The target was Plasmid stabilization protein from Rhizobiaceae: MKTTVLPSARADILKQIGYLIDLGLNPVADRFLEAVRMAIDHVSNTPHAGAPRPMKNRRLLGLRTWSIGGFDEIKLYYLVTDDELVILRVLHGRRDIEGILEA

The starting nanobody, numbered sequentially along its chain, was: EVQLVESGGGLVQPGGSLTLSCAASGFIDLFYIAAWYRQAPGKKRELVAGISLTGKTKYMDSVKGRFTISRDNAKNSVYLQMNSLRAEDTAVYYCATKDPLLVRGDPWSGDDALWGQGTLVTVSS

Here is the predicted structure of the unmutated complex.
């Protein structure tokens, strides 16, 4: 299965890493990056493992979410098609993801 | 598409120094692992030094204390400062990068890396 990480998701991850580095928490930033990599690998191998996240926007039909291990407040948001897994965003859960993804 | 261009190779006497540079054109991926590998005639390509997005470094044992890898994200460039050069350092040096989010297995294996064309370093009397 082909996995695509959108520029928006990459920006989300970098923002969190930059925040941690700015606080002097480089080891935590390293763990976060590895945890994200592991989460992406997991959902790429088991696409339906993530919990369904119903959305009103039809372009987001089938959206799923997966928690980042060790960073429970941060979730991976992704879509699955027949041959492709697309990582849309990496955000704190409970944010207004409809507003964010429509922007 | 991303292209890697190495420069700074050449002929140098033992004990001398060289600085290798690797510039990425069109490489705007915020999450890359950058590394220098080398390949001497008749030998397998081997990791020389690597640097992660967060600045964590790795060096092969034979170059520790002599070589320094660094990166300048504003210039989208990676450098290898090579000091106290020895005849055994003679090789073609390659710049390589990987996507840290899609890496599988050992990030330093060279598998699935994007490679530059290489720059020759010759250390000879």
């Amino acid at each position: 299965m082909k996995t695509t990480v959108l520029p928006s998701a990459r920006a989300d991850i970098l923002k969190q890493i930059g925040y941690l580095i700015d606080l002097g928490l480089n080891p935590v930033a390293d763990r976060f990056l590895e945890a994200v990599r592991m989460a992406i690998d997991h959902v790429s191998n088991t696409p339906h493992a993530g919990a369904p996240r119903p959305m009103k926007n039809r372009r987001l039909l089938g959206l799923r979410t997966w928690s980042i291990g060790g960073f429970d407040e941060i979730k991976l948001y992704y879509l699955v098609t027949d041959d492709e897994l697309v990582i849309l965003r990496v955000l704190h859960g409970r944010r207004d993801i409809e507003g964010i993804l429509e922007a | 598409e991303v292209q890697l261009v190495e420069s700074g190779g050449g002929l140098v006497q033992p004990g001398g120094s060289l600085t290798l540079s690797c510039a990425a054109s069109g490489f705007i991926d915020l999450f890359y692992i950058a590394a220098w590998y080398r390949q001497a005639p008749g030998k397998k390509r081997e990791l020389v030094a690597g640097i992660s997005l967060t600045g964590k470094t790795k060096y092969m044992d034979s170059v520790k204390g002599r070589f320094t890898i660094s990166r300048d994200n504003a210039k989208n460039s990676v450098y290898l400062q090579m000091n106290s050069l020895r005849a055994e350092d003679t090789a073609v040096y390659y710049c390589a990068t990987k996507d840290p989010l899609l890496v599988r297995g050992d990030p330093w294996s060279g598998d699935d890396a994007l490679w530059g064309q290489g720059t020759l370093v010759t250390v000879s009397s």

All structures and effects on binding described here were inferred by computation, and none was observed experimentally.

The first design, D99E/L101Q, altered the binder's CDR3, where Asp99 formed a salt bridge with target Arg10 and Leu101 rested against target Arg10, Ile13 and Ile40. It scored far below the start and had no reliable pose. A longer acid or a polar group in a hydrophobic site could each have been responsible.

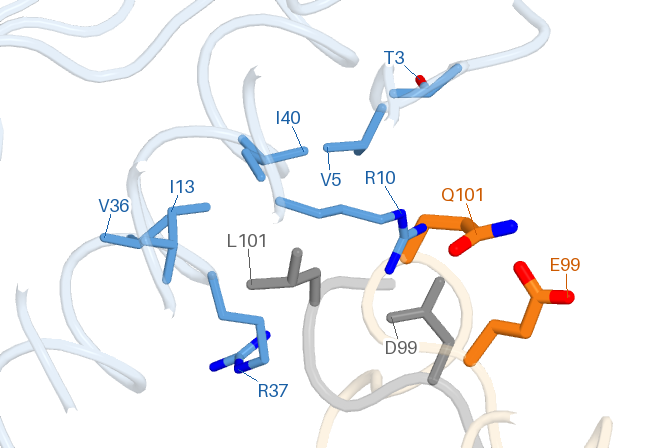
D99E/L101Q is overlaid on the earlier pose near target Arg10, Ile13 and Ile40, with old side chains gray, new ones orange and target residues blue. In every panel, a dashed line is a polar contact in that particular model; the text goes by what most predictions agree on, which may be fewer bonds.

D99W alone replaced the acid paired with target Arg10. Predicted affinity decreased sharply, and the binder could not be placed with confidence. Lost charge, added bulk or both were the likely cause.

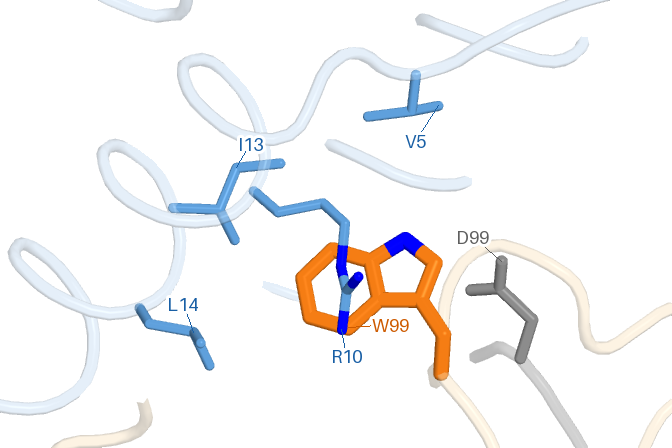
D99W is shown with target Val5, Arg10, Ile13 and Leu14.

D99T/L102G changed the same acid along with Leu102, which only grazed target Thr3, Val5, Arg10 and Ile40. This design came out far behind in the prediction, again without a dependable pose. Since threonine is small, the result suggested that the salt bridge mattered, although glycine may also have loosened the loop.

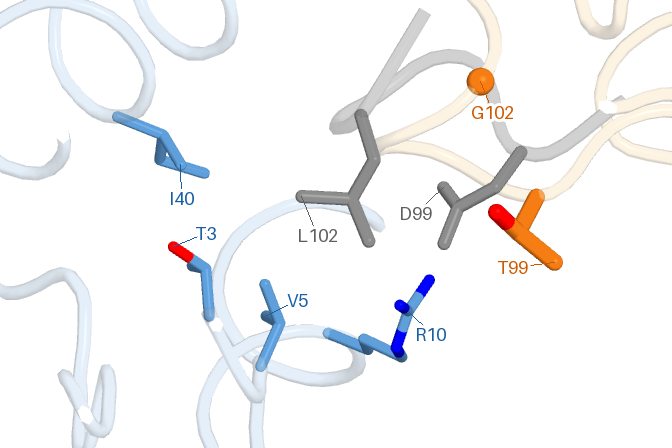
D99T/L102G is overlaid on the earlier pose beside target Thr3, Val5, Arg10 and Ile40.

R104K exchanged a CDR3 arginine that had no lasting contact with the target. The design scored above the start and became the incumbent. Lys104 formed a salt bridge with target Asp41, perhaps because the shorter side chain placed the same charge more suitably.

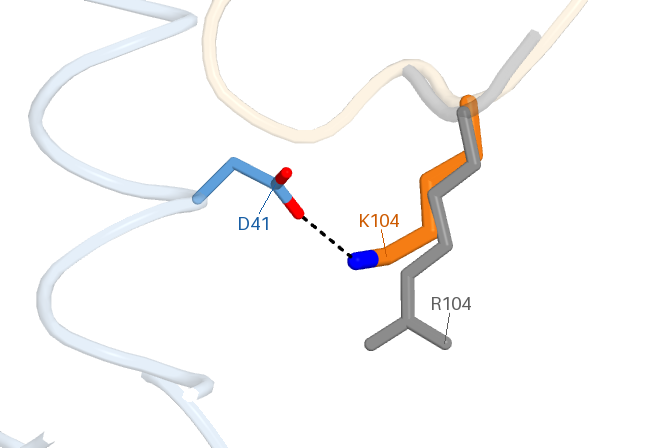
R104K is shown beside target Asp41.

Y32F/P100Y combined edits at Tyr32 in CDR1, which made no steady contact, and Pro100, which lay against target Leu33. Predicted affinity increased, and both edits were kept. Phe32 remained unengaged, while Tyr100 covered target Leu33, Glu34 and Arg37 and hydrogen-bonded to that arginine. Binder Phe31 also reached target Leu33, though Thr54 lost some packing. The tyrosine's mix of ring surface and polarity was the likelier source of the gain, but it was not tested alone.

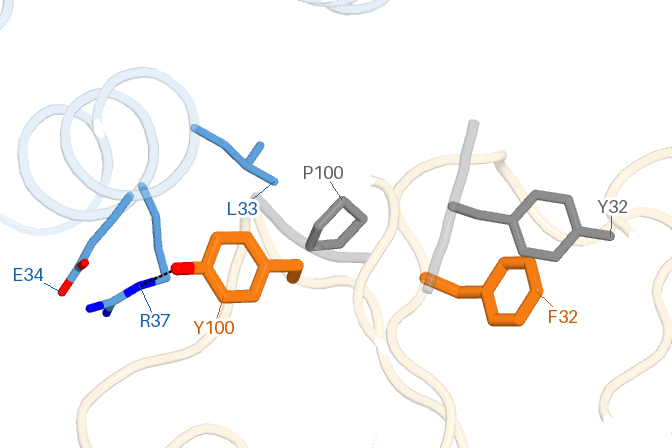
Y32F/P100Y is shown with target Leu33, Glu34 and Arg37.

Y100E/L101A/L102V replaced that tyrosine, trimmed the leucine on target Arg10, Ile13 and Ile40, and shortened Leu102, which by then touched target Thr3. It scored far below the incumbent, and its pose was uncertain. Stripping hydrophobic surface from consecutive positions probably undermined the hold of CDR3.

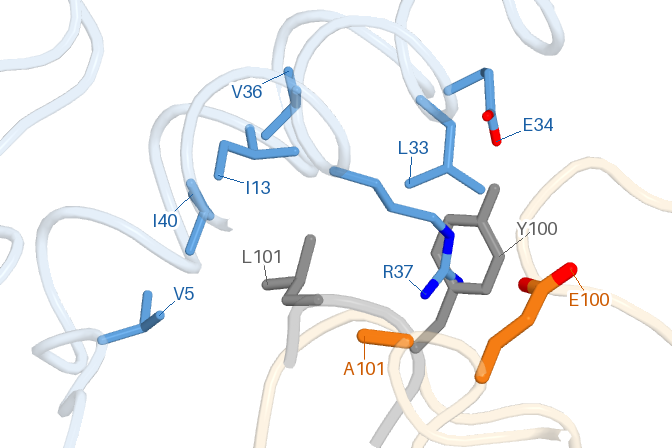
Y100E/L101A is shown among target Ile13, Leu33, Glu34, Arg37 and Ile40.

L101I swapped the leucine lying on target Arg10, Ile13 and Ile40 for its isomer. The result was a large decrease in predicted affinity. Of those partners, Ile101 retained only Ile13. With size and hydrophobicity essentially unchanged, the site appeared to select for shape, and branching nearer the backbone fitted it poorly.

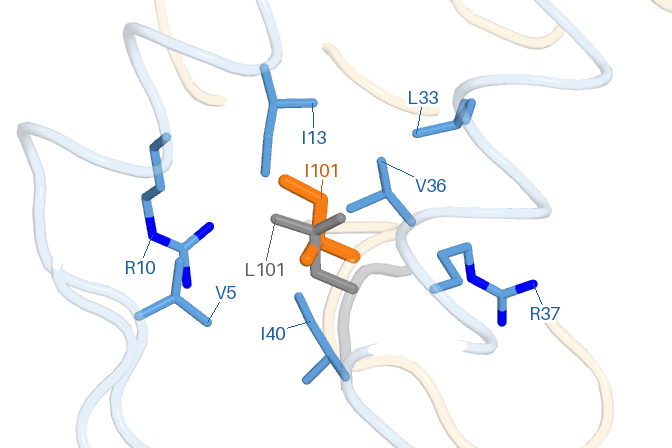
L101I is shown with target Arg10, Ile13, Ile40 and their neighbors.

T54G/Y100R removed the CDR2 threonine that hydrogen-bonded to target Asp30 and the tyrosine on target Leu33, Glu34 and Arg37. In the prediction it came out far behind. Gly54 made backbone hydrogen bonds to target Asn26 and Asp30. Arg100 paired with target Glu34 but also sat near the positive Arg37, which lost its contacts with binder Val103. Repulsion may have outweighed the new salt bridge, though glycine's flexibility could have contributed.

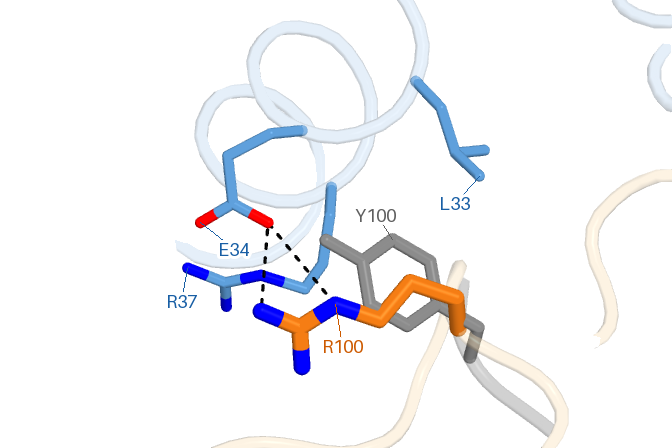
Y100R is shown with target Leu33, Glu34 and Arg37.

F31Y/V103L added a hydroxyl to the CDR1 ring nestled among target Arg10, Ile13, Leu14 and Leu33, and enlarged Val103, which met target Arg37 through packing and a backbone hydrogen bond. The design scored below the incumbent. The pose shifted: Tyr31 had no stable contact, binder Phe32 took over target Leu14 and Leu33, and Leu103 scarcely reached Arg37. The cost of burying a hydroxyl in a mostly nonpolar patch was one plausible explanation.

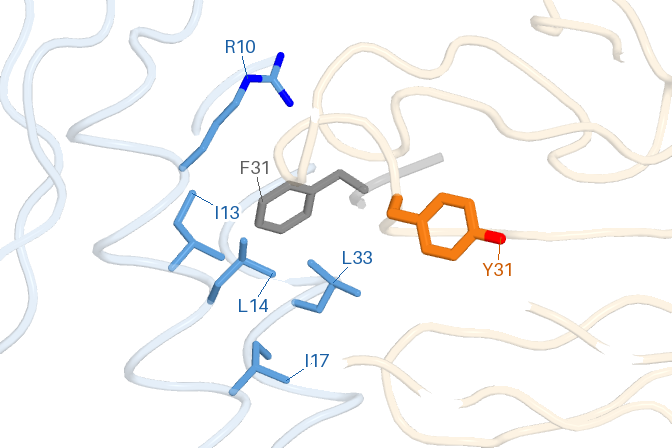
F31Y is shown among target Arg10, Ile13, Leu14, Ile17 and Leu33.

D29Y replaced a CDR1 aspartate that lay against target Arg10 and formed a salt bridge with it. Predicted affinity decreased. Tyr29 found no steady partner, suggesting that this arginine was best served by an acid from CDR1 as well as one from CDR3.

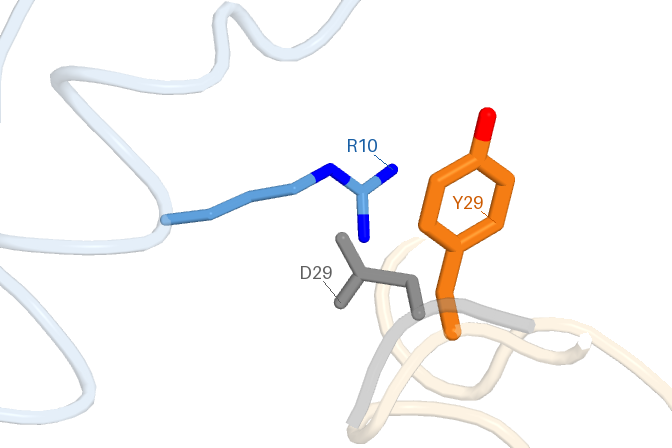
D29Y is shown beside target Arg10.

Y100W enlarged the ring that covered target Leu33, Glu34 and Arg37. It came out behind the incumbent in the prediction. Trp100 kept that packing but hydrogen-bonded to the backbone of target Leu33 instead of to Arg37. The extra surface apparently did not make up for tyrosine's bond to the arginine.

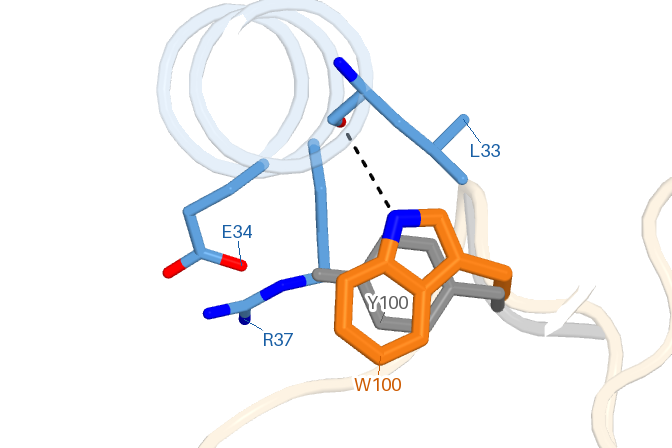
Y100W is shown with target Leu33, Glu34 and Arg37.

L30P/S52L changed Leu30, which brushed target Leu14, and Ser52, which had no consistent contact. This design scored above the incumbent and replaced it. Pro30 settled against target Leu14, while Leu52 lightly touched target Leu33. Binder Thr54 gained packing with target Asp30 and Leu33, and Gly105 gained a backbone hydrogen bond to target Arg37. Proline may have steadied CDR1 while leucine added nonpolar surface, but their shares could not be separated.

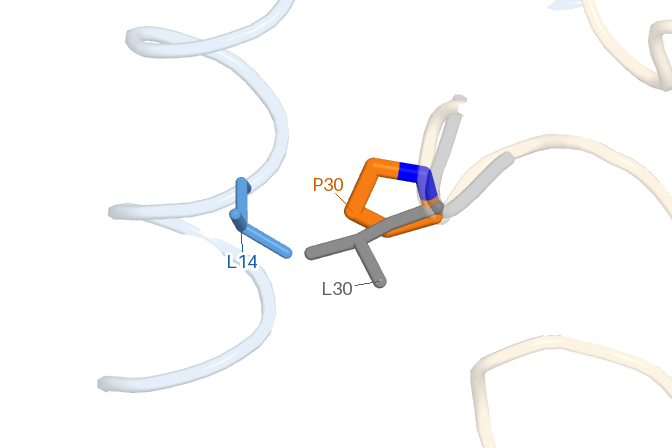
L30P is shown beside target Leu14.

F31W/T54N/G105Y altered the ring on target Arg10, Ile13, Leu14 and Leu33, the threonine on target Ala29, Asp30 and Leu33, and the glycine bonded to target Arg37. Predicted affinity decreased greatly. Trp31 added target Ile17 to its contacts, but Asn54 kept only the hydrogen bond to Asp30, and Tyr105 disengaged. Those losses, or crowding by the larger ring, could have accounted for the drop.

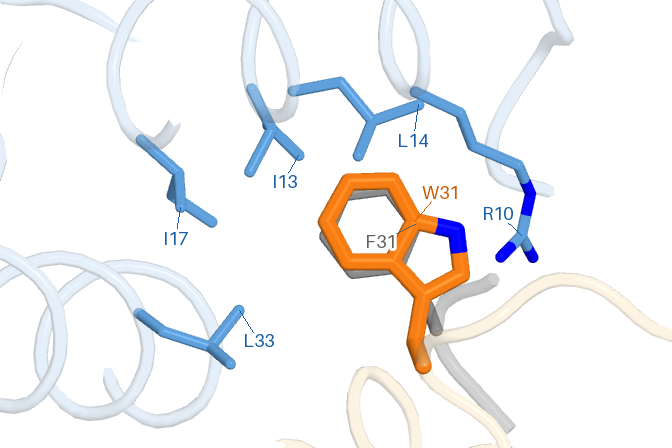
F31W is shown among target Arg10, Ile13, Leu14, Ile17 and Leu33.

I33L/L53V/K56S edited the binder's Ile33, which had no steady contact, Leu53, which touched target Leu14, and Lys56, which lay against target Asp30. The design came out ahead in the prediction, and all three edits were carried forward. Binder Leu33 stayed unengaged, Val53 met target Leu33, and Ser56 only skimmed Asp30. Binder Phe31 and Thr54 both gained target Ile17, so the smaller CDR2 side chains may have allowed closer seating.

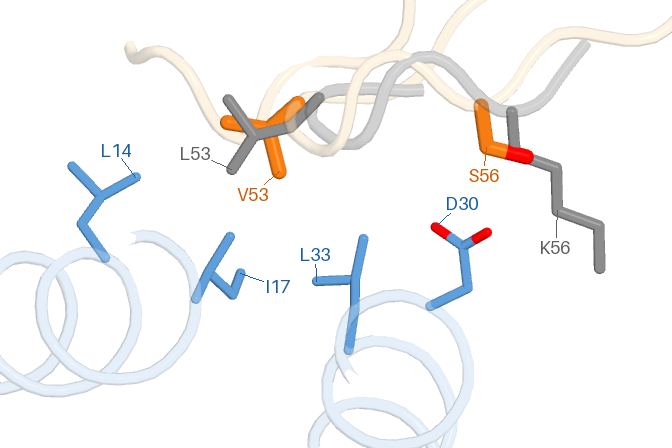
L53V/K56S is shown with target Leu14, Ile17, Asp30 and Leu33.

L101W/P107Y put aromatic rings in place of the leucine on target Arg10, Ile13 and Ile40 and a proline that just reached target Arg37. It scored far below the incumbent. Trp101 spread onto target Val5, Leu33, Val36 and Arg37, and Tyr107 also lay against Arg37. However, binder Tyr100 traded its hydrogen bond with Arg37 for one with target Glu34, and binder Leu102 and Lys104 lost packing. The added bulk seemed to disturb the loop's fit even as it touched more of the target.

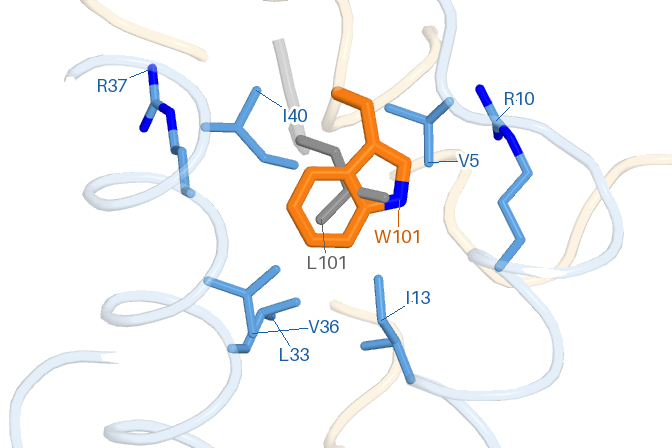
L101W is shown among target Val5, Arg10, Ile13, Leu33, Val36, Arg37 and Ile40.

V53I/V103T changed two valines, one against target Leu33 and the other bonded through its backbone to target Arg37. Predicted affinity was essentially unchanged, and the incumbent stayed. Ile53 made only glancing contact with target Leu14, Ile17 and Leu33. Thr103 preserved the backbone bond, which probably depended little on side-chain polarity.

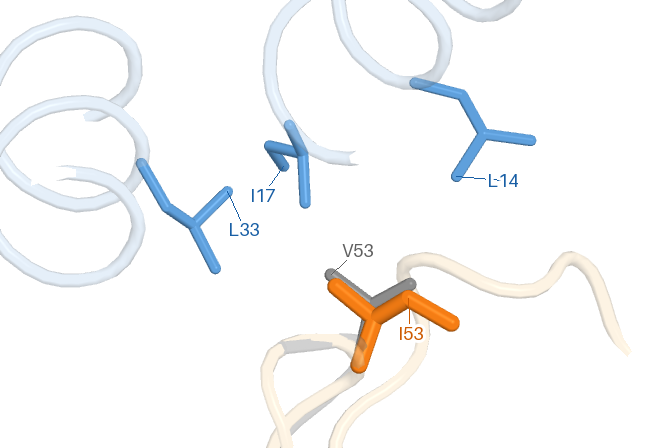
V53I is shown with target Leu14, Ile17 and Leu33.

F31M/S56H/D99W replaced the ring on target Arg10, Ile13, Leu14, Ile17 and Leu33, the serine skimming target Asp30, and the CDR3 acid paired with Arg10. It came out far behind in the prediction. Met31 had no stable contact, His56 remained peripheral, and Trp99 made only a backbone hydrogen bond to Arg10. Binder Leu52, Val53 and Tyr100 all lost their packing with target Leu33. Removing both the ring and the salt bridge likely unseated the binder, consistent with the earlier result for D99W alone.

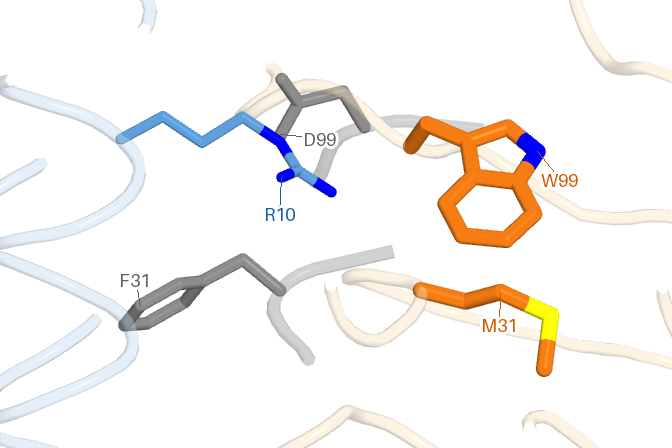
F31M/D99W is shown near target Arg10, with the old binder overlaid on the new pose.

The best design overall was L30P/Y32F/I33L/S52L/L53V/K56S/P100Y/R104K, which scored far above the start and had a confidently modelled interface. Its sequence was: EVQLVESGGGLVQPGGSLTLSCAASGFIDPFFLAAWYRQAPGKKRELVAGILVTGSTKYMDSVKGRFTISRDNAKNSVYLQMNSLRAEDTAVYYCATKDYLLVKGDPWSGDDALWGQGTLVTVSS

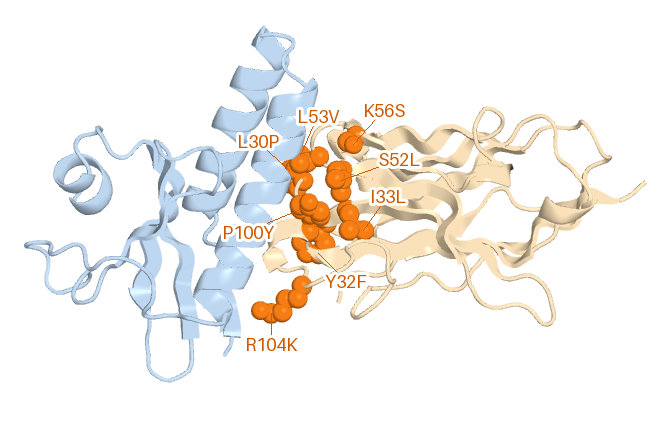
The final complex is shown with the target pale blue, the binder pale orange and the side chains that differ from the start as orange spheres.

The predictions favored a binder that fitted the hydrophobic face of the target's helices closely and matched the charges around it. At the center, they preferred Phe31 against target Ile13, Leu14, Ile17 and Leu33, and Leu101 against target Arg10, Ile13 and Ile40. Pro30 on target Leu14, with Leu52 and Val53 on target Leu33, extended the nonpolar contact, although each arrived alongside other edits. Around that center, the favored residues were Asp29 and Asp99 for target Arg10, Lys104 for target Asp41, and Thr54 for target Asp30. Target Arg37 was best met by the ring and hydrogen bond of Tyr100, together with the backbone of Val103 and Gly105.

The predictions argued against giving up either aspartate, reshaping Leu101 even to isoleucine, or enlarging Tyr100 to tryptophan. Less directly, combined edits counted against replacing Phe31 or putting a charge at position 100. Conservative edits at positions 53 and 103 were tolerated, whereas every design that introduced a tryptophan scored below its incumbent, even when the new ring reached more of the target.